User: What is the target, and where does the binder sit on it?

Advisor: It is a Flowering-promoting factor 1-like protein from the mallow family, Malvaceae, or possibly one domain of it. The site consists mainly of a helix and a nearby loop. Structures and changes in binding are all predictions, not measurements.

User: Here is the target sequence: MAGVWVFNNGVYRLENSLRRRVLVHLPSGEVVSSYSSLERILRGLGWERYYGGDPDLYQFHKHSSIDLISLPKDFSKFCSVHMYDIVVKNPNVFHVRDM

And this is the starting design, a 76-residue minibinder: QEELEEELEEELEEEEEELEELLKKKFKNDADFIKEKYSKIEKDPKELEEFFKQAYKNLEEGYDEILEKAKKNLKQ

In silico complex, binder last:
């Protein structure tokens, strides 16, 4: 599925590539479509909410780990950067793919 | 045709810059968390210094990996 060029104020912008990524939980095959689903999956992996950081972020940590997951509170801003961060911090559990 | 290719390259550069900016903020959050969580541990100062050095190096490697993957996706 190719990207779509969007014309705005005399500038073409490749629109489709940023919106077409989804995070998949490999053991279940579930596409993460909400933060409530993501939180359930992360808690099953040992992650807990972290409130000691930035109050404008949706953050998780593991008790005995240096890893922090930091997400925008608005799920519509959840993008490939956040998805790959989750993949790196949970080896062999998640995959990022095109919609 | 040559102008269209130039505009595509500029758009890709802008999106790569946006990815880099987002990852810099993420790196800062991770680095601040490591400092807060582990700066209060009573350990030999040299061991603690080496721990932070290694932890920040691991963060940098993860950042580079994420950036590389995100940039590859932009070109597909």
């Amino acid at each position: 599925m190719a990207g779509v060029w969007v014309f705005n104020n005399g500038v073409y912008r490749l629109e489709n590539s940023l919106r077409r990524r989804v995070l998949v939980h490999l053991p279940s095959g579930e596409v993460v479509s909400s933060y409530s689903s993501l939180e359930r999956i992360l808690r099953g992996l040992g992650w807990e909410r972290y409130y000691g950081g930035d109050p404008d972020l949706y953050q998780f940590h593991k008790h005995s780990s240096i890893d922090l997951i930091s997400l925008p509170k608005d799920f519509s801003k959840f993008c490939s950067v956040h998805m790959y961060d989750i993949v790196v911090k949970n080896p062999n559990v998640f995959h990022v793919r095109d919609m | 045709q040559e102008e269209l290719e130039e505009e595509l390259e500029e758009e890709l550069e802008e999106e790569e810059e946006e990815l880099e900016e987002l990852l810099k903020k993420k790196f800062k959050n991770d680095a601040d968390f490591i400092k807060e969580k582990y700066s209060k541990i009573e350990k030999d100062p040299k061991e603690l210094e080496e721990f932070f050095k290694q932890a920040y190096k691991n963060l940098e490697e993860g950042y580079d990996e994420i950036l590389e993957k995100a940039k590859k996706n932009l070109k597909q």

How do they meet?

Advisor: The binder's two helices lie against the target helix bearing Val81, Tyr84, Asp85, Val88 and Lys89. The first binder helix also reaches the target loop from His61 to Leu68.

User: The first candidate changes Glu11 to Phe, Leu23 to Val and Phe33 to Trp in the binder's first helix. How does it fare?

Advisor: It ranks worse than the start. Phe11 trades a salt bridge with target Arg13 for packing on target Leu14, while Val23 still touches target Val81. Trp33 hydrogen-bonds to the backbone of target Ile66 but no longer packs against that residue or Asp67. The larger ring may fit less well, though any of the substitutions could be responsible.

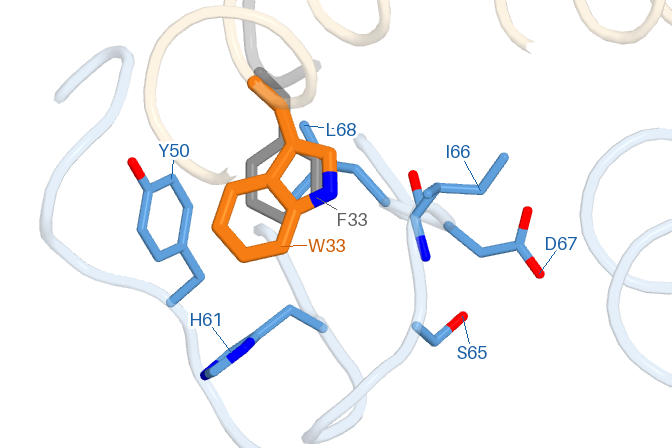
Phe33 to Trp near target Tyr50, His61 and Ser65 to Leu68, with the old side chain gray, the new one orange and target residues blue. In every panel, a dashed line is a polar contact in that particular model; the text goes by what most predictions agree on, which may be fewer bonds.

User: What about Leu8 to Val, Lys37 to Tyr and Glu65 to Phe?

Advisor: That candidate underperforms badly in silico and has no reliable placement on the target. In the start, Leu8 rests on target Trp5, Glu65 grazes target Val88, and Lys37 hydrogen-bonds to the backbone of target Lys62, His63 and Ser65. Tyrosine cannot mimic lysine's flexible, charged tip, which is one plausible cause.

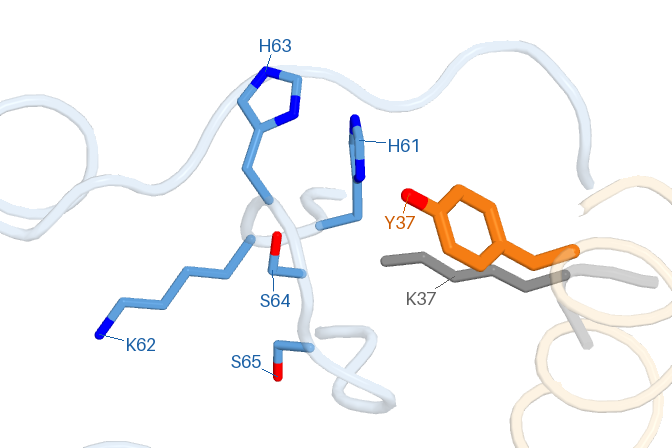
Lys37 to Tyr beside the target loop from His61 to Ser65.

User: And Asp30 to Phe, Tyr38 to Asp and Lys69 to Ile?

Advisor: By the model, this is far less likely to bind, and its position is too uncertain to read contacts from. It removes the aspartate that pairs with target Lys89, the ring that covers target Ile66 and the lysine lying on target Tyr84. Their separate costs are unknown.

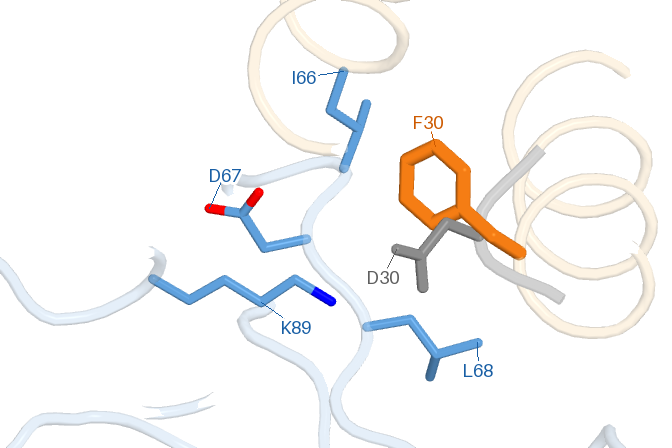
Asp30 to Phe with target Ile66, Asp67, Leu68 and Lys89.

User: Suppose we change Leu22 to Ile, Phe33 to Tyr and, at the binder's tail, Gln76 to Asn.

Advisor: This outperforms the start in silico and becomes the best design so far. Tyr33 keeps the ring's packing against target Tyr50, His61, Ile66, Asp67 and Leu68, and adds a hydrogen bond to His61. Ile22 stays on target Val81, which the binder's Ile66 now reaches too, while Asn76 only brushes the target. The added hydroxyl is an appealing explanation, but it is not tested alone.

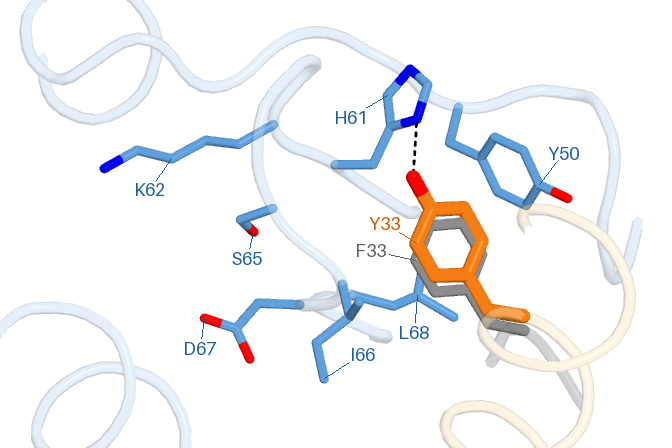
Phe33 to Tyr among target Tyr50, His61, Lys62 and Ser65 to Leu68.

User: From there, what do Glu11 to Arg, Ile22 to Arg and Asn73 to Ser do?

Advisor: They are expected to reduce affinity, so the best design so far stands. Position 11 merely skims target Leu14 either way. Arg22 leaves target Val81 for Cys79 and the backbone of Lys77. On the second binder helix, Ser73 keeps a hydrogen bond to target Tyr84 but loses its packing there and its backbone bond to target Arg21. Poorer coverage of the target helix may be the cost.

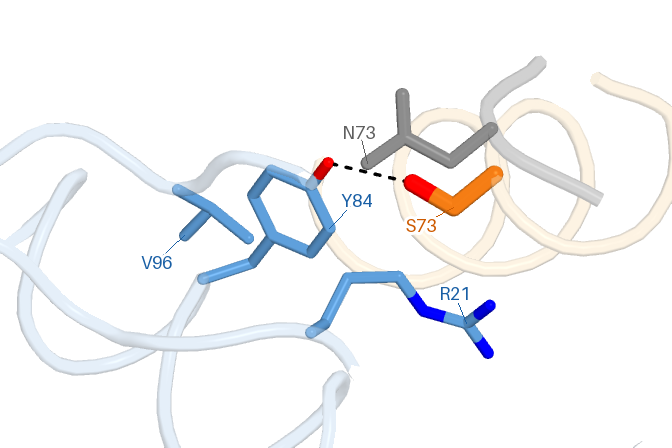
Asn73 to Ser near target Arg21, Tyr84 and Val96.

User: How about Ile34 to Met, Lys37 to Trp and Ala70 to Glu?

Advisor: The candidate ranks worse, and is set aside. Met34 still touches target Ile66, and Glu70 gains a salt bridge to target Arg21 and a hydrogen bond to Ser80. Trp37 lies against the target loop, but keeps only the Ser65 backbone bond, and the binder's Tyr38 comes off target Ile66. The disturbance at the loop may outweigh the gains.

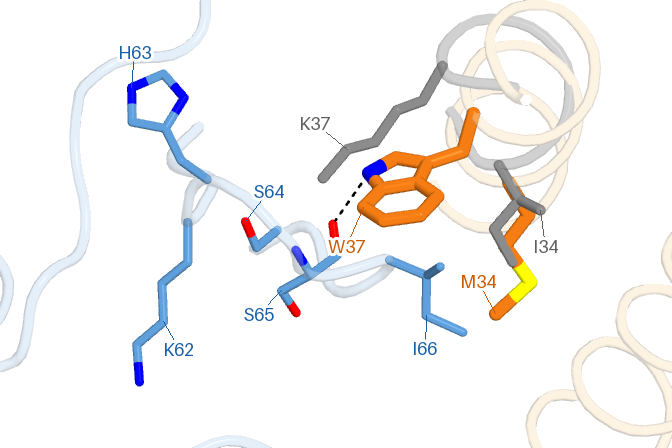
Lys37 to Trp and Ile34 to Met along target Lys62 to Ile66.

User: What happens with Glu11 to Met, Asp30 to Met and Glu65 to Asp?

Advisor: They underperform the best design so far in silico. Met11 and Asp65 lose what were only faint contacts. Met30 packs against target Asp67 and Leu68 but gives up the salt bridge to target Lys89, and the binder's Tyr33 slips off Asp67. Aspartate seems to suit position 30 despite the like charge of target Asp85 nearby.

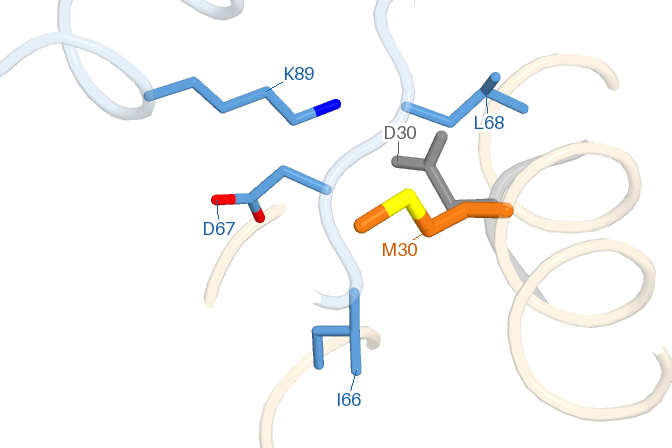
Asp30 to Met beside target Ile66, Asp67, Leu68 and Lys89.

User: Take Tyr38 to His, Ile66 to Leu and Lys69 to Ile.

Advisor: The model finds this less likely to bind, so it is dropped. The binder shifts position, and His38 loses touch with target Ile66. Leu66 keeps target Tyr84 and Asp85 but loses Val81 and Val88, suggesting that the shape of the branch matters. Ile69 lies on Tyr84, as lysine does.

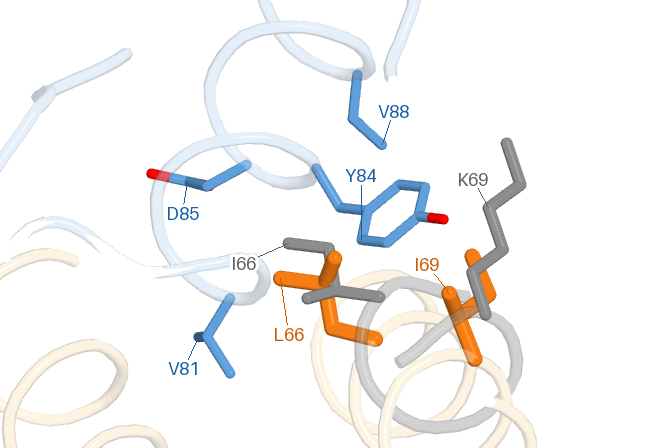
Ile66 to Leu and Lys69 to Ile against target Val81, Tyr84, Asp85 and Val88.

User: What of Leu19 to Asp, Lys26 to Arg and Asp30 to Glu?

Advisor: They rank far worse, with no dependable model of the complex. Aspartate puts a charge where leucine covers the hydrophobic target Val81, which is probably costly. The other substitutions keep their charges but enlarge the side chains that pair with target Asp85 and Lys89, so geometry could also contribute.

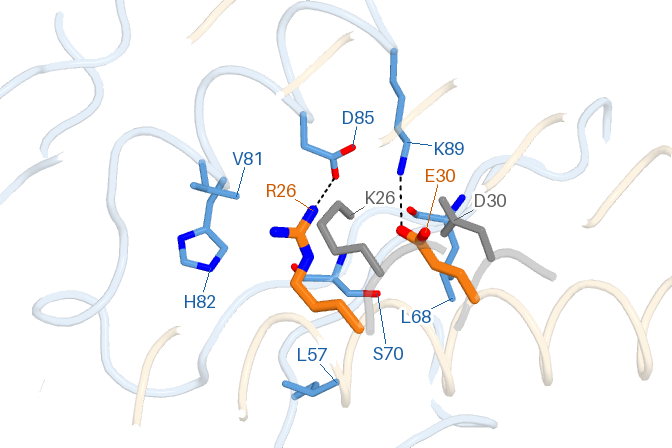
Lys26 to Arg and Asp30 to Glu near target Leu68, His82, Asp85 and Lys89.

User: And Gly62 to Gln alone, in the second helix?

Advisor: It is expected to enhance affinity, and is carried forward. Glycine makes no lasting contact, whereas glutamine hydrogen-bonds to target Asp67 and packs against target Val88, linking the loop and helix of the site. Glutamine also generally favors helices more than glycine does. Here the gain belongs to a single substitution.

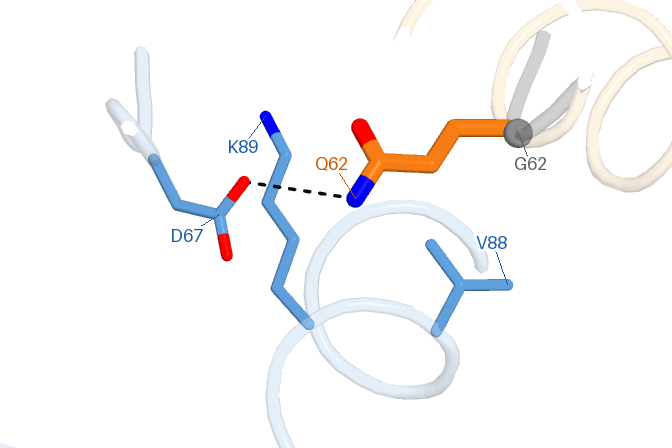
Gly62 to Gln with target Asp67, Val88 and Lys89.

User: With Gln62 in place, how do Leu19 to Arg, Glu36 to Asp and Leu74 to Ala compare?

Advisor: They underperform in silico and are not kept. Arg19 still touches target Val81, but brings a charge to that nonpolar patch. Asp36 loses a light contact with target Tyr50, and Ala74 just reaches target Arg21. The binder's Gln62 also leaves target Val88. None of this singles out a cause.

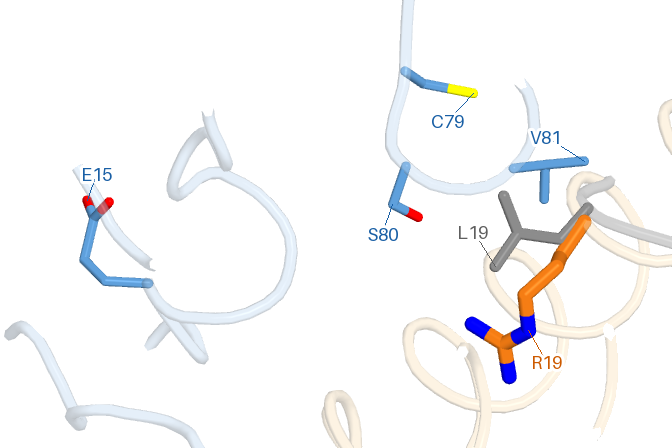
Leu19 to Arg near target Glu15, Cys79, Ser80 and Val81.

User: What about Leu4 to Thr with Lys37 to His?

Advisor: That pair is expected to reduce affinity, leaving the best design so far unchanged. Position 4 stays clear of the target. His37 rests on target Tyr50 and gives up lysine's backbone bonds to the target loop. Those bonds are the likelier loss, since Tyr and Trp at 37 also appear in candidates that rank worse.

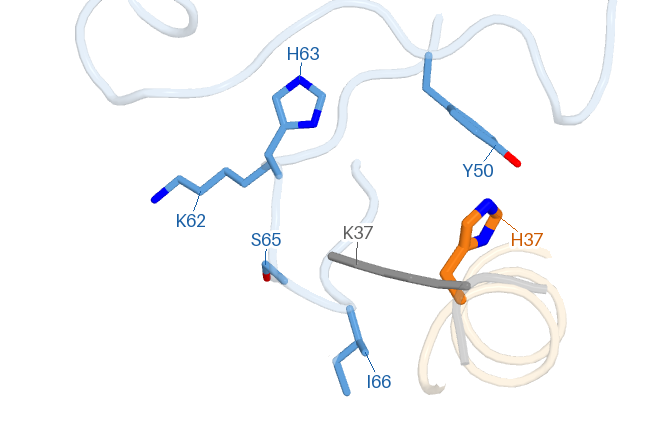
Lys37 to His with target Tyr50, Lys62, His63, Ser65 and Ile66.

User: Does the binder's Glu15 to Leu change anything?

Advisor: It ranks about the same, so Glu15 stays. Neither side chain holds a contact with the target, which presumably leaves the added hydrophobic surface nothing to cover.

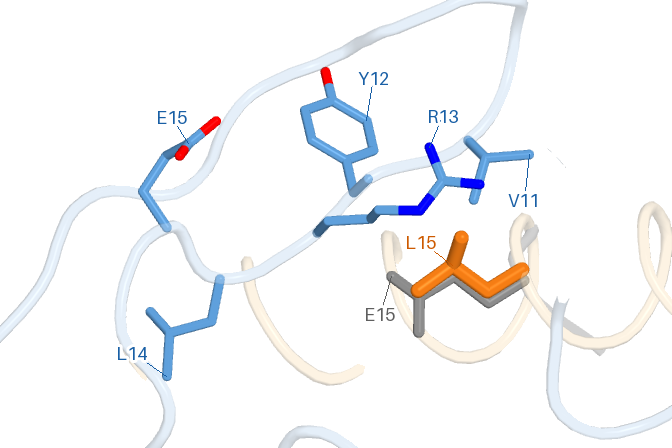
Binder Glu15 to Leu, shown with target Val11 to Glu15.

User: And Glu18 to Asp?

Advisor: It performs comparably in silico and is not adopted. Neither acid engages the target. The binder's Gln62 loses its packing on target Val88 with no evident penalty, so that contact may be dispensable.

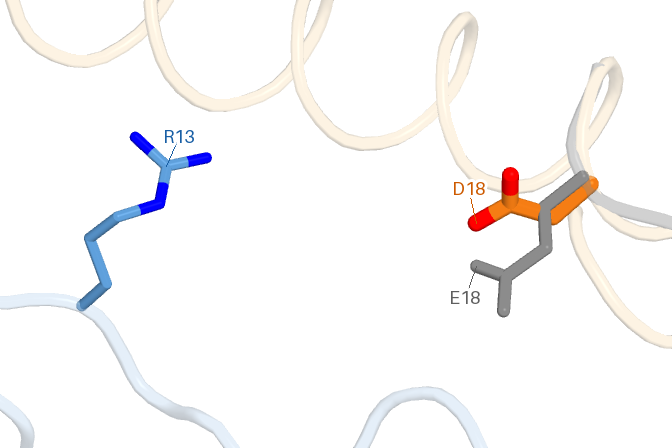
Glu18 to Asp, shown with target Arg13.

User: What comes of Asn58 to Ile, Ala70 to Thr and Lys75 to Arg, all in the second helix?

Advisor: By the model, this candidate is more likely to bind, and it becomes the best design so far. Ile58 packs on target Ile66, which asparagine does not, and the binder's Ala55 joins it while Tyr38 bonds to the backbone of target Ser65. Thr70 turns a glancing contact with target Val81 into packing, and Arg75 stays out of the interface. The binder's Ile66 leaves Val81, and Asn73 loses its hydrogen bond to target Tyr84. Fuller burial of target Ile66 may more than compensate.

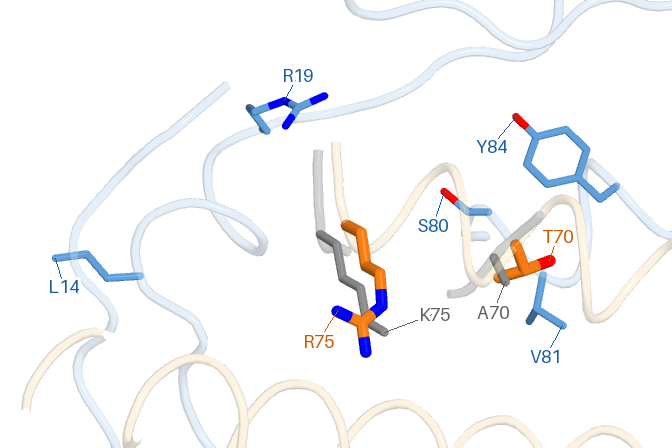
Ala70 to Thr and Lys75 to Arg with target Leu14, Arg19, Ser80, Val81 and Tyr84.

User: How do Glu36 to Lys and Lys69 to Leu fare on top of that?

Advisor: They rank better, and both are kept. Lys36 hydrogen-bonds to the backbone of target Gly52, where glutamate only grazes Tyr50. Leu69 covers target Tyr84 without lysine's charge. Ile at 69 appears in poorer candidates, but alongside other substitutions, so it makes no clean comparison. Elsewhere, the binder's Leu8 and Glu11 reach target Leu14 and Asn16, while Thr70 leaves target Val81. Either substitution could account for the gain.

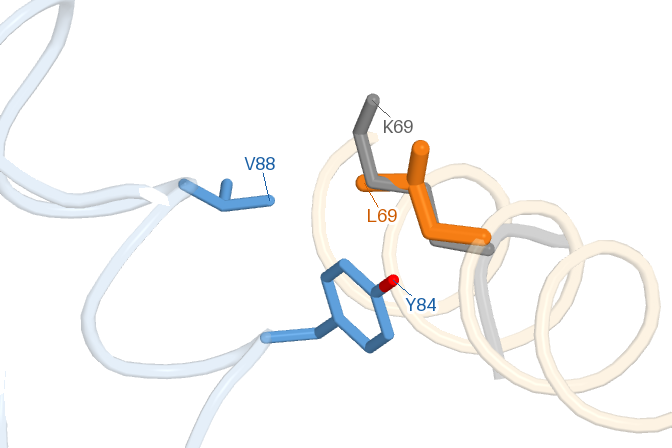
Lys69 to Leu beside target Tyr84 and Val88.

User: What about Phe52 to Ala and Asn73 to Ala?

Advisor: The pair underperforms in silico and is left out. Ala73 keeps a backbone bond, now to target Arg21 instead of Arg19, and still packs on target Tyr84, but it loses asparagine's side-chain bonds to Arg21 and Tyr84. Phe52 makes no steady target contact, though removing it might loosen the binder's own core. The binder's Tyr38 also loses its bond to target Ser65.

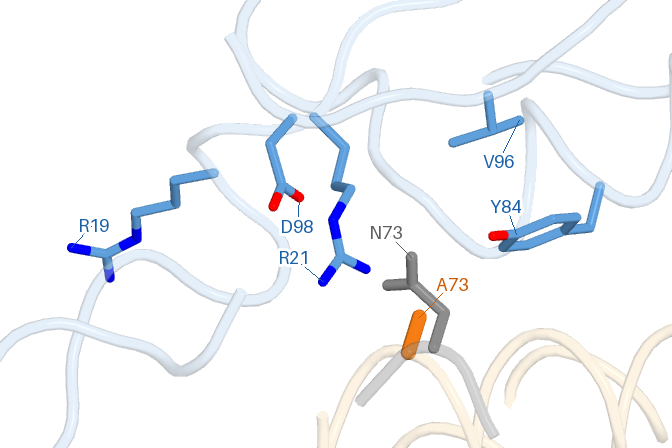
Asn73 to Ala among target Arg19, Arg21, Tyr84, Val96 and Asp98.

User: Which design comes out best overall?

Advisor: The one carrying Ile22, Tyr33, Lys36, Ile58, Gln62, Leu69, Thr70, Arg75 and Asn76. It ranks far better than the start, and its interface is predicted with confidence.

Its sequence is: QEELEEELEEELEEEEEELEEILKKKFKNDADYIKKKYSKIEKDPKELEEFFKQAYKILEEQYDEILELTKKNLRN

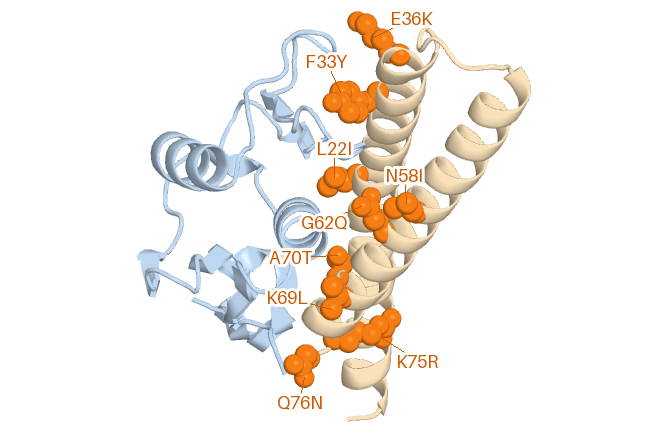
The whole final complex, with the target pale blue, the binder pale orange and the side chains that differ from the start as orange spheres.

User: So what does this target want from a binder?

Advisor: The predictions favor nonpolar cover for the target helix: binder Leu19, Ile22 and Leu23 on Val81, and binder Ile66 and Leu69 on Tyr84. Beside these, binder Lys26 and Asp30 pair with target Asp85 and Lys89, and Asn73 bonds to target Arg21 and Tyr84.

At the target loop, they favor binder Tyr33 against Tyr50 and His61, Lys37 bonding to the backbone, and binder Ile34, Tyr38, Ala55 and Ile58 around target Ile66. Binder Lys36 adds a bond to target Gly52. Gln62, which reaches target Asp67, is the only gain shown in isolation.

They disfavor rings at binder position 37, charges at 19 or 22, replacing Asp30 or Tyr38, and shrinking Asn73, though each of these comes mixed with other substitutions. The changes tried at 15 and 18, which make no steady contact, offer no predicted benefit.